# Editing a minibinder against a Leptospira polyketide cyclase/dehydrase and lipid transport protein

Target, the Leptospira polyketide cyclase/dehydrase and lipid transport protein (possibly one domain of it): MKRIQHEEITKASPTQLWKVYQDVSNWKTWDHEIEESFLKGEFKVGSKGMLKPKGGPKTWFRLMEVKDKELFSDLTNLPLCKLEFRHELIPTNSGTKFVHTVTFSGPLSFLFSRVIGNKIREELPGAMKNLAKLAEAA

Starting binder: GDYPFPFKPLSPRYLARVERFASRGMSPEDRVLFVALAYVLQAIDDDELAERVLRVVEGRFGRDAADFLRRLYEEIRQ

A model of the two together, with the target as the first chain:
Amino acid sequence: MKRIQHEEITKASPTQLWKVYQDVSNWKTWDHEIEESFLKGEFKVGSKGMLKPKGGPKTWFRLMEVKDKELFSDLTNLPLCKLEFRHELIPTNSGTKFVHTVTFSGPLSFLFSRVIGNKIREELPGAMKNLAKLAEAA
Amino acid sequence: GDYPFPFKPLSPRYLARVERFASRGMSPEDRVLFVALAYVLQAIDDDELAERVLRVVEGRFGRDAADFLRRLYEEIRQ
């Protein structure tokens, strides 16, 4: 199992951040490694979506955890590897601390953590800073 | 839908060979996975990494399946 984690602090409220997270079709505005994304139906456990990274094929995910304004996670099944993105929001006195955790698990996690994970590790801090700025303007 | 990145479609010739091998005893779900692993293996140009993937294939599908995909990998790289 391989794990990538990054946190940021923003003056945006958990509600402001949540609003940006729920707008799945516009994730490319803060995560520039996303070419296209969408969610089928409501932002709730079990809902299926699509994410197409730049330079890669369409992938399909399912929301696994959704706690309003606190936490959500999504799961993508790769060959013999599960890829999970987990997003936590923790209120602070003047805004929010938010944490993105990416986990690769399964027999081929060593492969996908190298191929996909190195790019995520490089880009995740910038994407989260963009997300904070977007949420602050919401 | 499509099994995700990082891979390119196998040529029809290679795909037919993989499907033929998989039809000889694999469940429908295992056939889909086996084809996806062939696609994944095609995208690797690092022999040490490919060997690690083939060891996982051997554990999941047995030696004959791993040997089959090893031959395919070697042919694709020519």

All structures and outcomes below are computed predictions, and none has been checked by experiment.

## 1. Mutant P6W, L49E, R52W

The P6W, L49E, R52W mutant was predicted to lose much of its affinity. In the starting binder, loop residue P6 lay against target V115, while in helix 3, L49 touched target F110 and L111, and R52 touched F110. The mutant could not be placed reliably. Disturbing this nonpolar target helix was a plausible cause, but no single edit could be blamed.

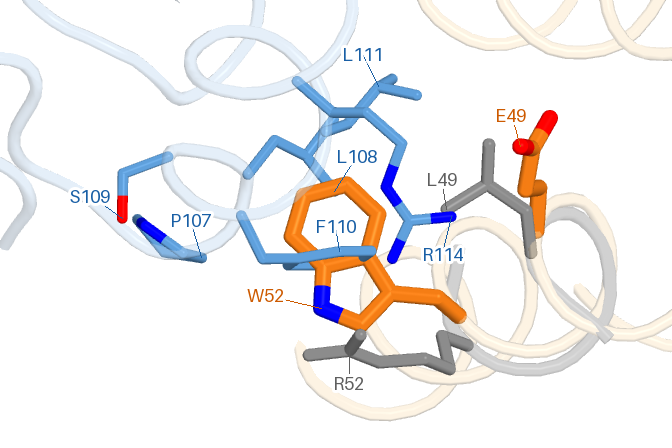
L49E and R52W overlaid on the earlier pose near target F110, L111 and R114, with old side chains gray, new ones orange and target residues blue. Here and below, any dashes link polar atoms that lie close in one sampled model; the description keeps to bonds found in a majority of the models.

## 2. Mutant F5V, L33R, I44T

For the F5V, L33R, I44T mutant, predicted affinity fell far below that of the running best, still the starting design. Binder F5 had contacted target P57 and I116, L33 in helix 2 had met target P79 and L80, and loop residue I44 had met target L111. Each edit shrank a hydrophobic side chain or made it polar, which together may explain why no dependable complex emerged.

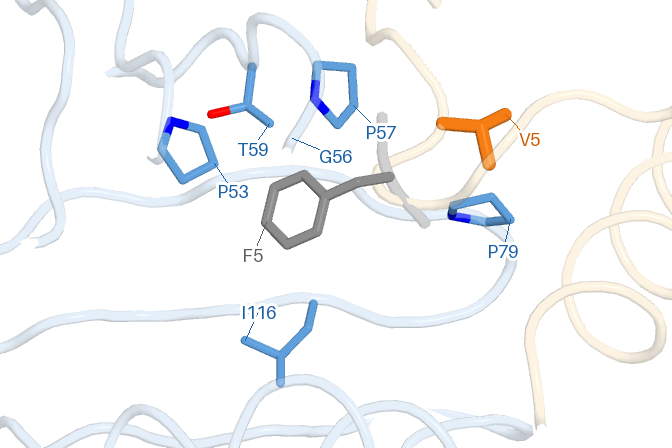
F5V near target P57, P79 and I116.

## 3. Mutant V53Y

With V53Y introduced, the binder's predicted affinity rose. In helix 3, valine had touched target L108 and F110, whereas tyrosine touched L108 and L111. Binder V40 also gained contact with target L111, and binder A43 with target V115. The larger ring probably suited the two leucines and helped seat helix 2. V53Y was carried forward.

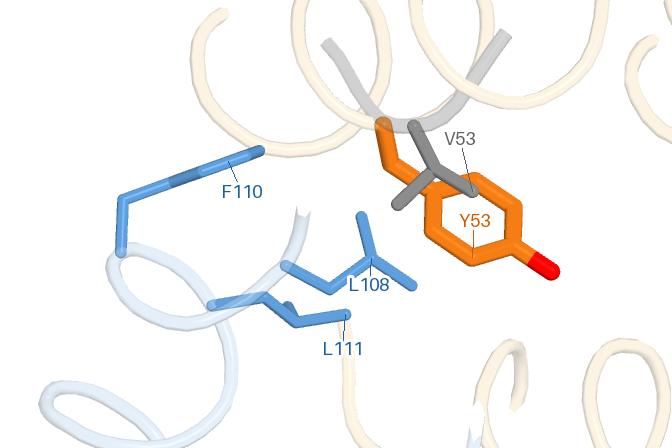
V53Y beside target L108, F110 and L111.

## 4. Mutant L37R

The L37R mutant was predicted to suffer a large loss of affinity. Binder L37, in helix 2, had rested on target P79 and L80, and with arginine there the binder's placement became uncertain. Those nonpolar side chains could not compensate a buried charge, the likely reason for the loss.

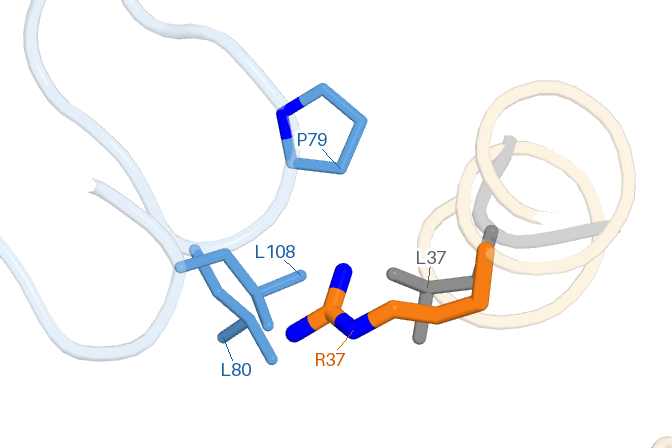
L37R overlaid on the earlier pose near target P79, L80 and L108.

## 5. Mutant G1W, R52F, Y53F

For the G1W, R52F, Y53F mutant, computed affinity fell steeply relative to the running best. The binder's terminal G1 had only grazed target W27, F85 and H87, while R52 and Y53 had covered target F110, L108 and L111. No reliable structure resulted, so added bulk at the terminus could not be separated from the lost charge and hydroxyl in helix 3.

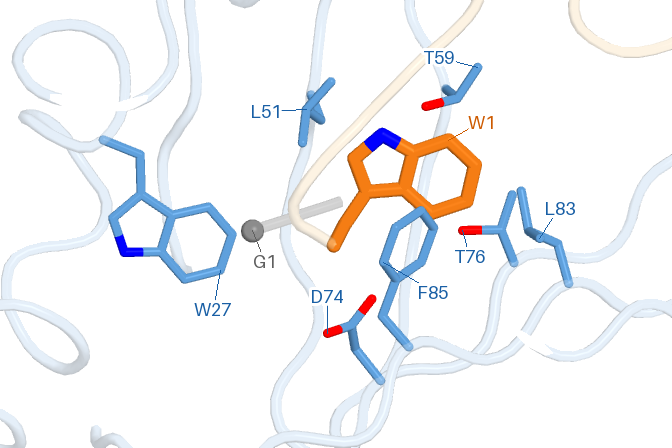
G1W near target W27, L83 and F85.

## 6. Mutant P4Y, L33F, Y53L

With P4Y, L33F and Y53L introduced, modelled affinity dropped sharply. Binder P4 had touched target T59, L33 the target's P79 and L80, and Y53 its L108 and L111. The replacements were all largely hydrophobic, yet the mutant found no convincing placement, suggesting that shape mattered as well as hydrophobicity.

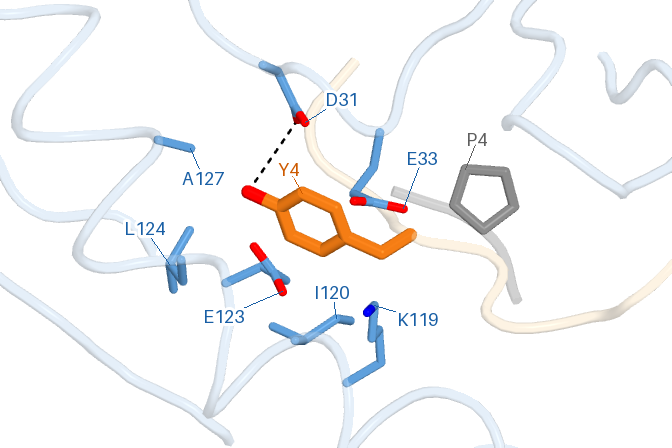
P4Y near target K119, I120 and E123.

## 7. Mutant D2Y, Y3W, A36Y

The D2Y, Y3W, A36Y mutant was predicted to lose affinity. Binder Y2 kept the contact with target F85 and added others, including a hydrogen bond to target E123. Binder residue 3 moved from target F85 and I120 to P53, T59, L78 and L83, and Y36 in helix 2 reached beyond target P79 to P57 and F112. Meanwhile, binder F5 left target L78, F112 and I116. Bigger rings touched more of the target without benefit, and the contacts did not settle why.

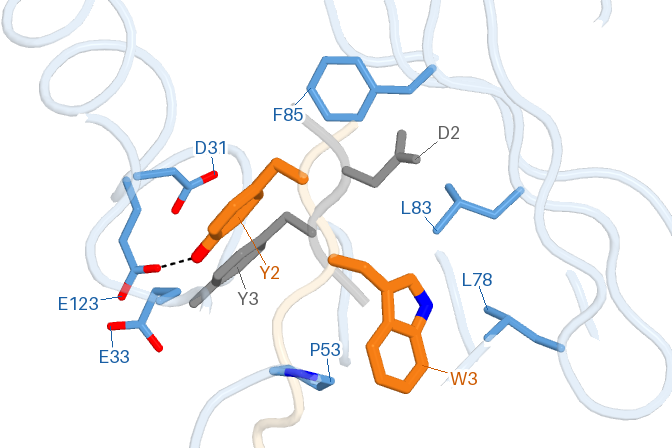
D2Y and Y3W among target P53, L83, F85 and E123.

## 8. Mutant Y3F, L49D, D64E

For the Y3F, L49D, D64E mutant, predicted affinity stayed about level with the running best. Binder F3 kept target F85, left I120 and reached L51, T59, L83 and I116. Binder D49 kept target F110 and traded L111 for a salt bridge with R114, perhaps offsetting the lost hydrophobic contact. Position 64, in helix 4, had no stable contact either way. The edits were not retained.

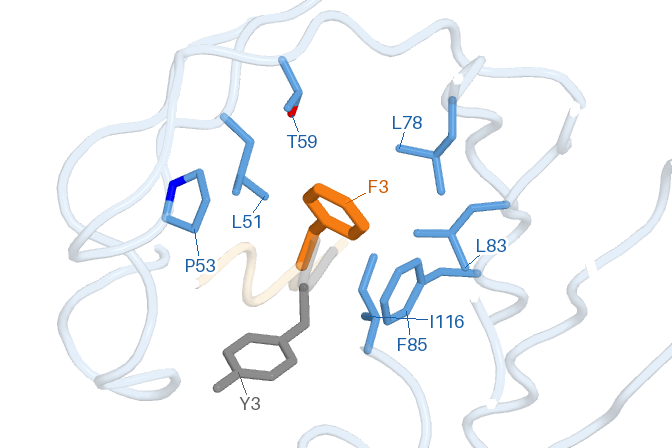
Y3F among target L51, T59, L83, F85 and I116.

## 9. Mutant F5R, L33A, L37R

With F5R, L33A and L37R introduced, expected affinity fell heavily. Binder F5 had nestled against target L78, F112 and I116, and both leucines against target P79 and L80. No trustworthy complex remained. Since L37R had been very damaging alone, this mutant said little about the other two edits.

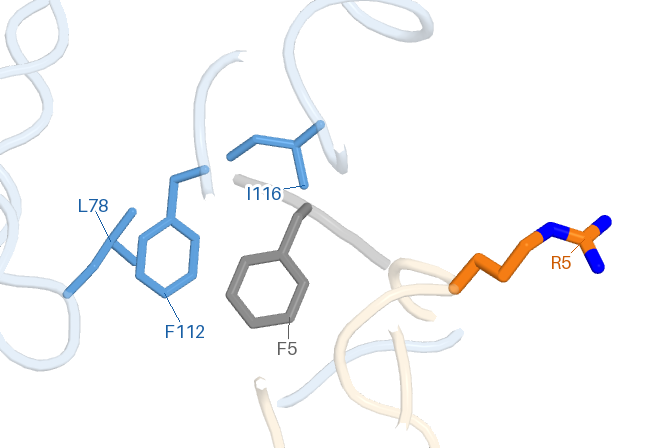
F5R overlaid on the earlier pose near target L78, F112 and I116.

## 10. Mutant D45Y, Y53L, V56L

The D45Y, Y53L, V56L mutant was predicted to lose a great deal of affinity. Binder loop residue D45 had no lasting contact in the running best, while Y53 and V56 both met target L108. The mutant's position was unresolved. Two new leucines may have fitted that patch poorly, although removing the aspartate could also have contributed.

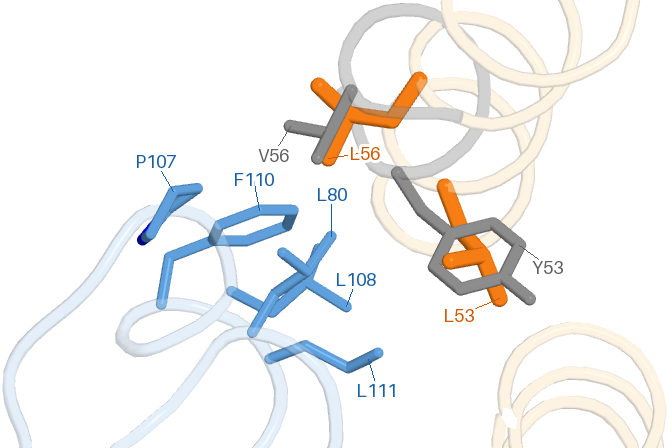
Y53L and V56L near target P107, L108 and L111.

## 11. Mutant F5L, L37R, A43L

For the F5L, L37R, A43L mutant, modelled affinity sank far below the running best. The edits removed the binder's ring beside target L78, F112 and I116, put a charge beside target P79 and L80, and added bulk beside target V115. The binder could not be placed with confidence, and L37R again offered a sufficient explanation.

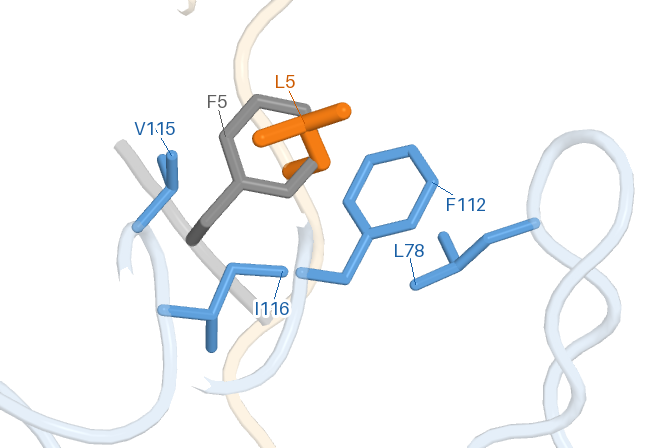
F5L near target L78, F112, V115 and I116.

## 12. Mutant P4S, A43V, E58A

With P4S, A43V and E58A introduced, predicted affinity rose. Binder S4 kept proline's contact with target T59, hydrogen-bonded to the backbone of target W60 and formed a backbone-to-backbone hydrogen bond with target N77. Serine has a hydroxyl and a backbone NH, both absent from proline, which plausibly suited these target strands. Binder V43 still met target V115, and position 58 made no regular contact.

The binder also shifted: its L49 reached target R114, and its F5 left target L78, F112 and I116. No edit's contribution was isolated, and all three were carried forward.

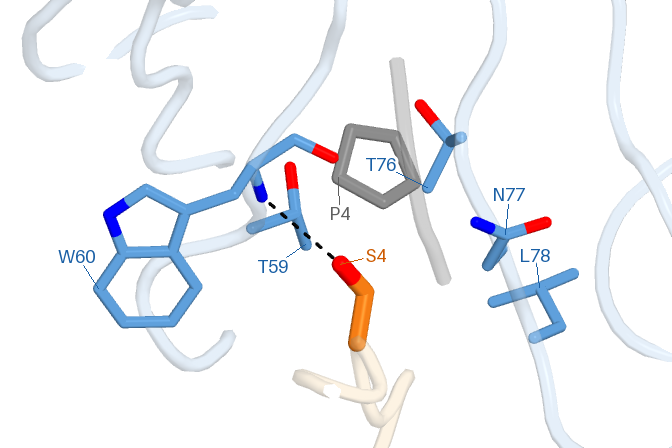
P4S near target T59, W60 and N77, with the old binder overlaid on the new pose.

## 13. Mutant D45L

The D45L mutant was predicted to lose much of its affinity. In the new running best, binder D45 formed a salt bridge with target R114. Leucine could not pair with that charge, which probably explained why the mutant had no well-defined placement.

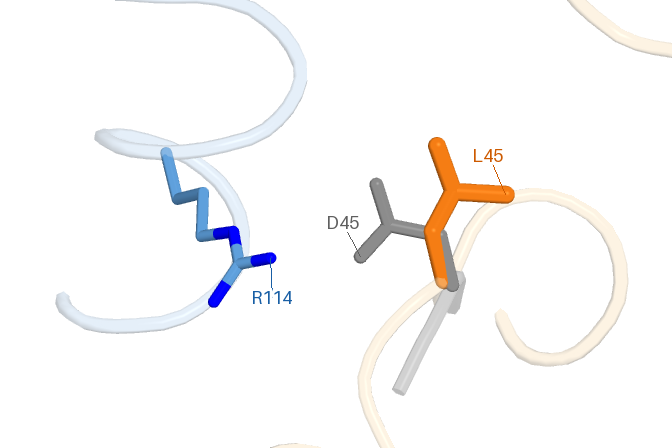
D45L overlaid on the earlier pose beside target R114.

## 14. Mutant R17L, A50F, Q78A

For the R17L, A50F, Q78A mutant, computed affinity stayed roughly level with the running best. These binder positions, in helix 1, helix 3 and the C-terminus, made no persistent target contact before or after. Binder L49 lost touch with target R114 at no evident cost. The edits were not kept.

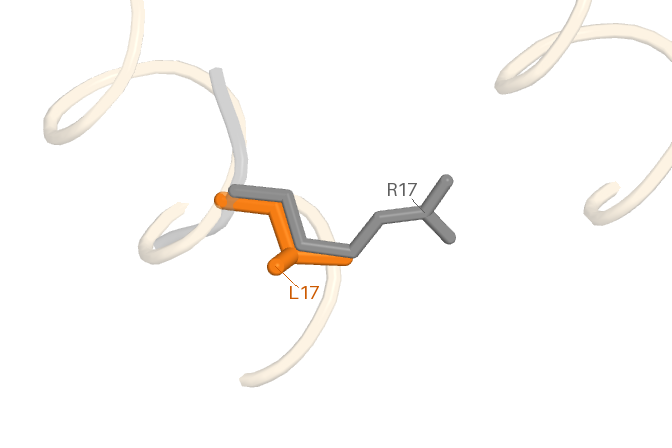
R17L, with no target residue close enough to draw.

## 15. Mutant R52G

With R52G introduced, predicted affinity held about steady. Binder R52 had leaned on target F110, which glycine scarcely reached. That side-chain contact therefore seemed dispensable, and the running best stayed unchanged.

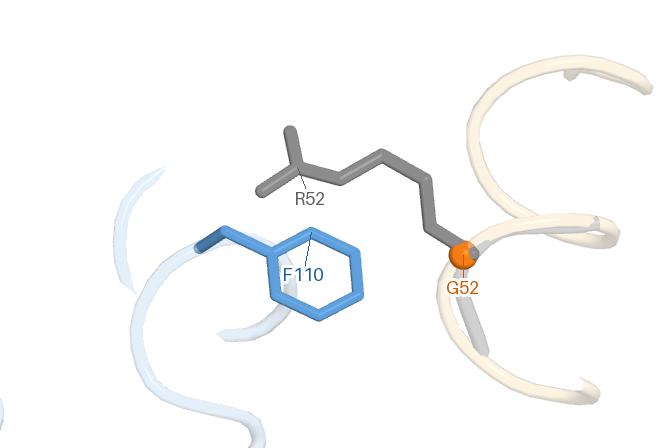
R52G beside target F110.

## 16. Mutant Y3F, V40A, I44R

The Y3F, V40A, I44R mutant was predicted to bind far more weakly. Binder Y3 had touched target L78 and P79, V40 had bridged target P79, L111 and F112, and I44 had met target L111. No reliable arrangement was found. Y3F had been tolerated in mutant 8, though in another background, so suspicion fell on the smaller A40 and the charged R44.

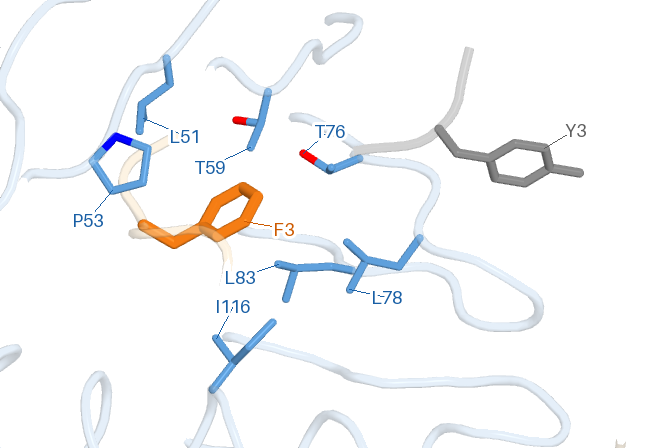
Y3F overlaid on the earlier pose near target T59, L78 and L83.

## 17. Mutant D47P

For the D47P mutant, modelled affinity remained close to that of the running best. Neither residue consistently touched the target, although the binder shifted. Proline is often tolerated at the beginning of a helix, as it apparently was here in helix 3. The edit was not adopted.

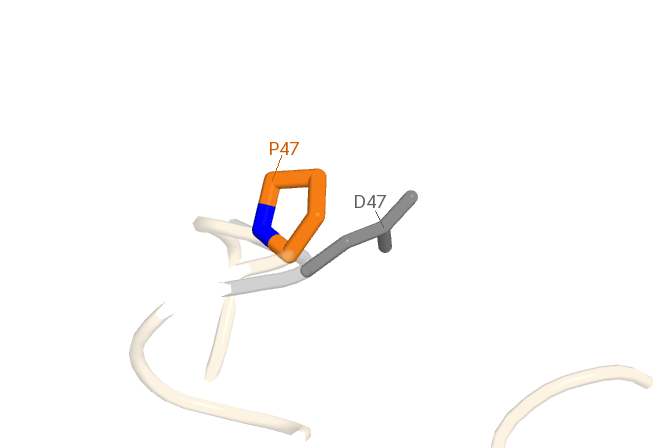
D47P, with no target residue near enough to show.

## 18. Mutant L49W

With L49W introduced, predicted affinity fell sharply. Binder L49 had sat against target F110, L111 and R114. Tryptophan instead met target G55, G56, P57, V115 and I116 in a different binding arrangement, with a hydrogen bond to the G55 backbone. The indole was probably too bulky for the original site.

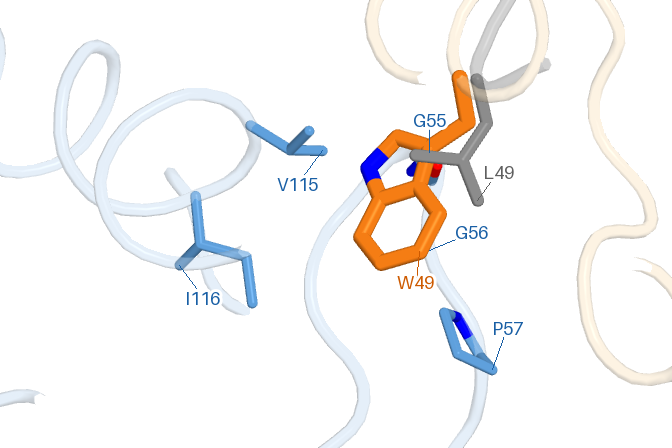
L49W near target G55, P57 and V115, with the old binder overlaid on the new pose.

## 19. Mutant S4A, V40I, V43A

The S4A, V40I, V43A mutant was predicted to lose affinity. Binder A4 still touched target T59 but lacked the hydrogen bonds to target W60 and N77, while I40 and A43 kept their predecessors' partners. The missing bonds were the most visible explanation, although altered fit in helix 2 could not be excluded. The edits were dropped.

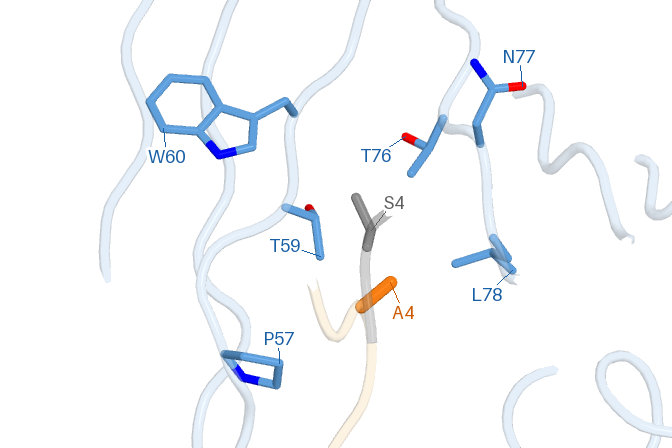
S4A near target T59, W60 and N77.

## What this target wants from a binder

The overall best was mutant 12, carrying P4S, A43V, V53Y and E58A, with a predicted affinity far above the starting design's.

Final binder: GDYSFPFKPLSPRYLARVERFASRGMSPEDRVLFVALAYVLQVIDDDELAERYLRVVAGRFGRDAADFLRRLYEEIRQ

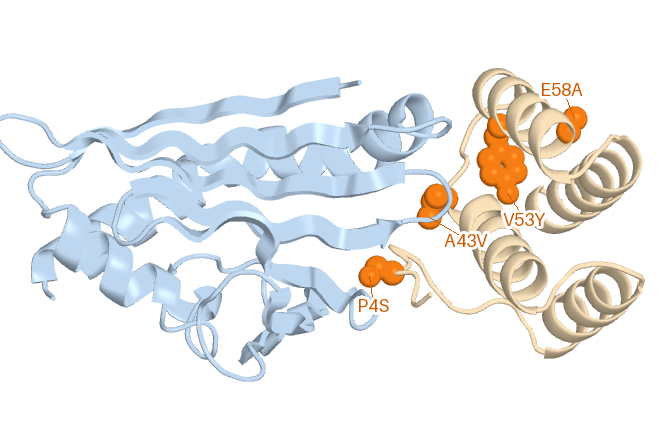
The final complex, with the target pale blue, the binder pale orange and side chains changed from the start as orange spheres.

The predictions favored a hydrophobic binder face: L33, A36 and L37 over the target's P79–L80 loop, and V40, V43, I44 and L49 along the target helix bearing F110, L111, F112 and V115. Binder Y53 and V56 covered target L108, and tyrosine at 53 was the only edit shown to help on its own. Among polar contacts, they favored aspartate at binder position 45, paired with target R114 alongside binder D46, and, less certainly, serine at position 4 for hydrogen bonds to the target's strands.

They disfavored arginine at binder position 37, leucine at 45 and tryptophan at 49, although aspartate at 49 was tolerated in one combination. Charges at binder positions 5, 33 and 44 and larger N-terminal rings fared poorly too, but were tried only alongside other edits. Binder positions 17, 47, 50, 52 and 78 appeared to leave room for change.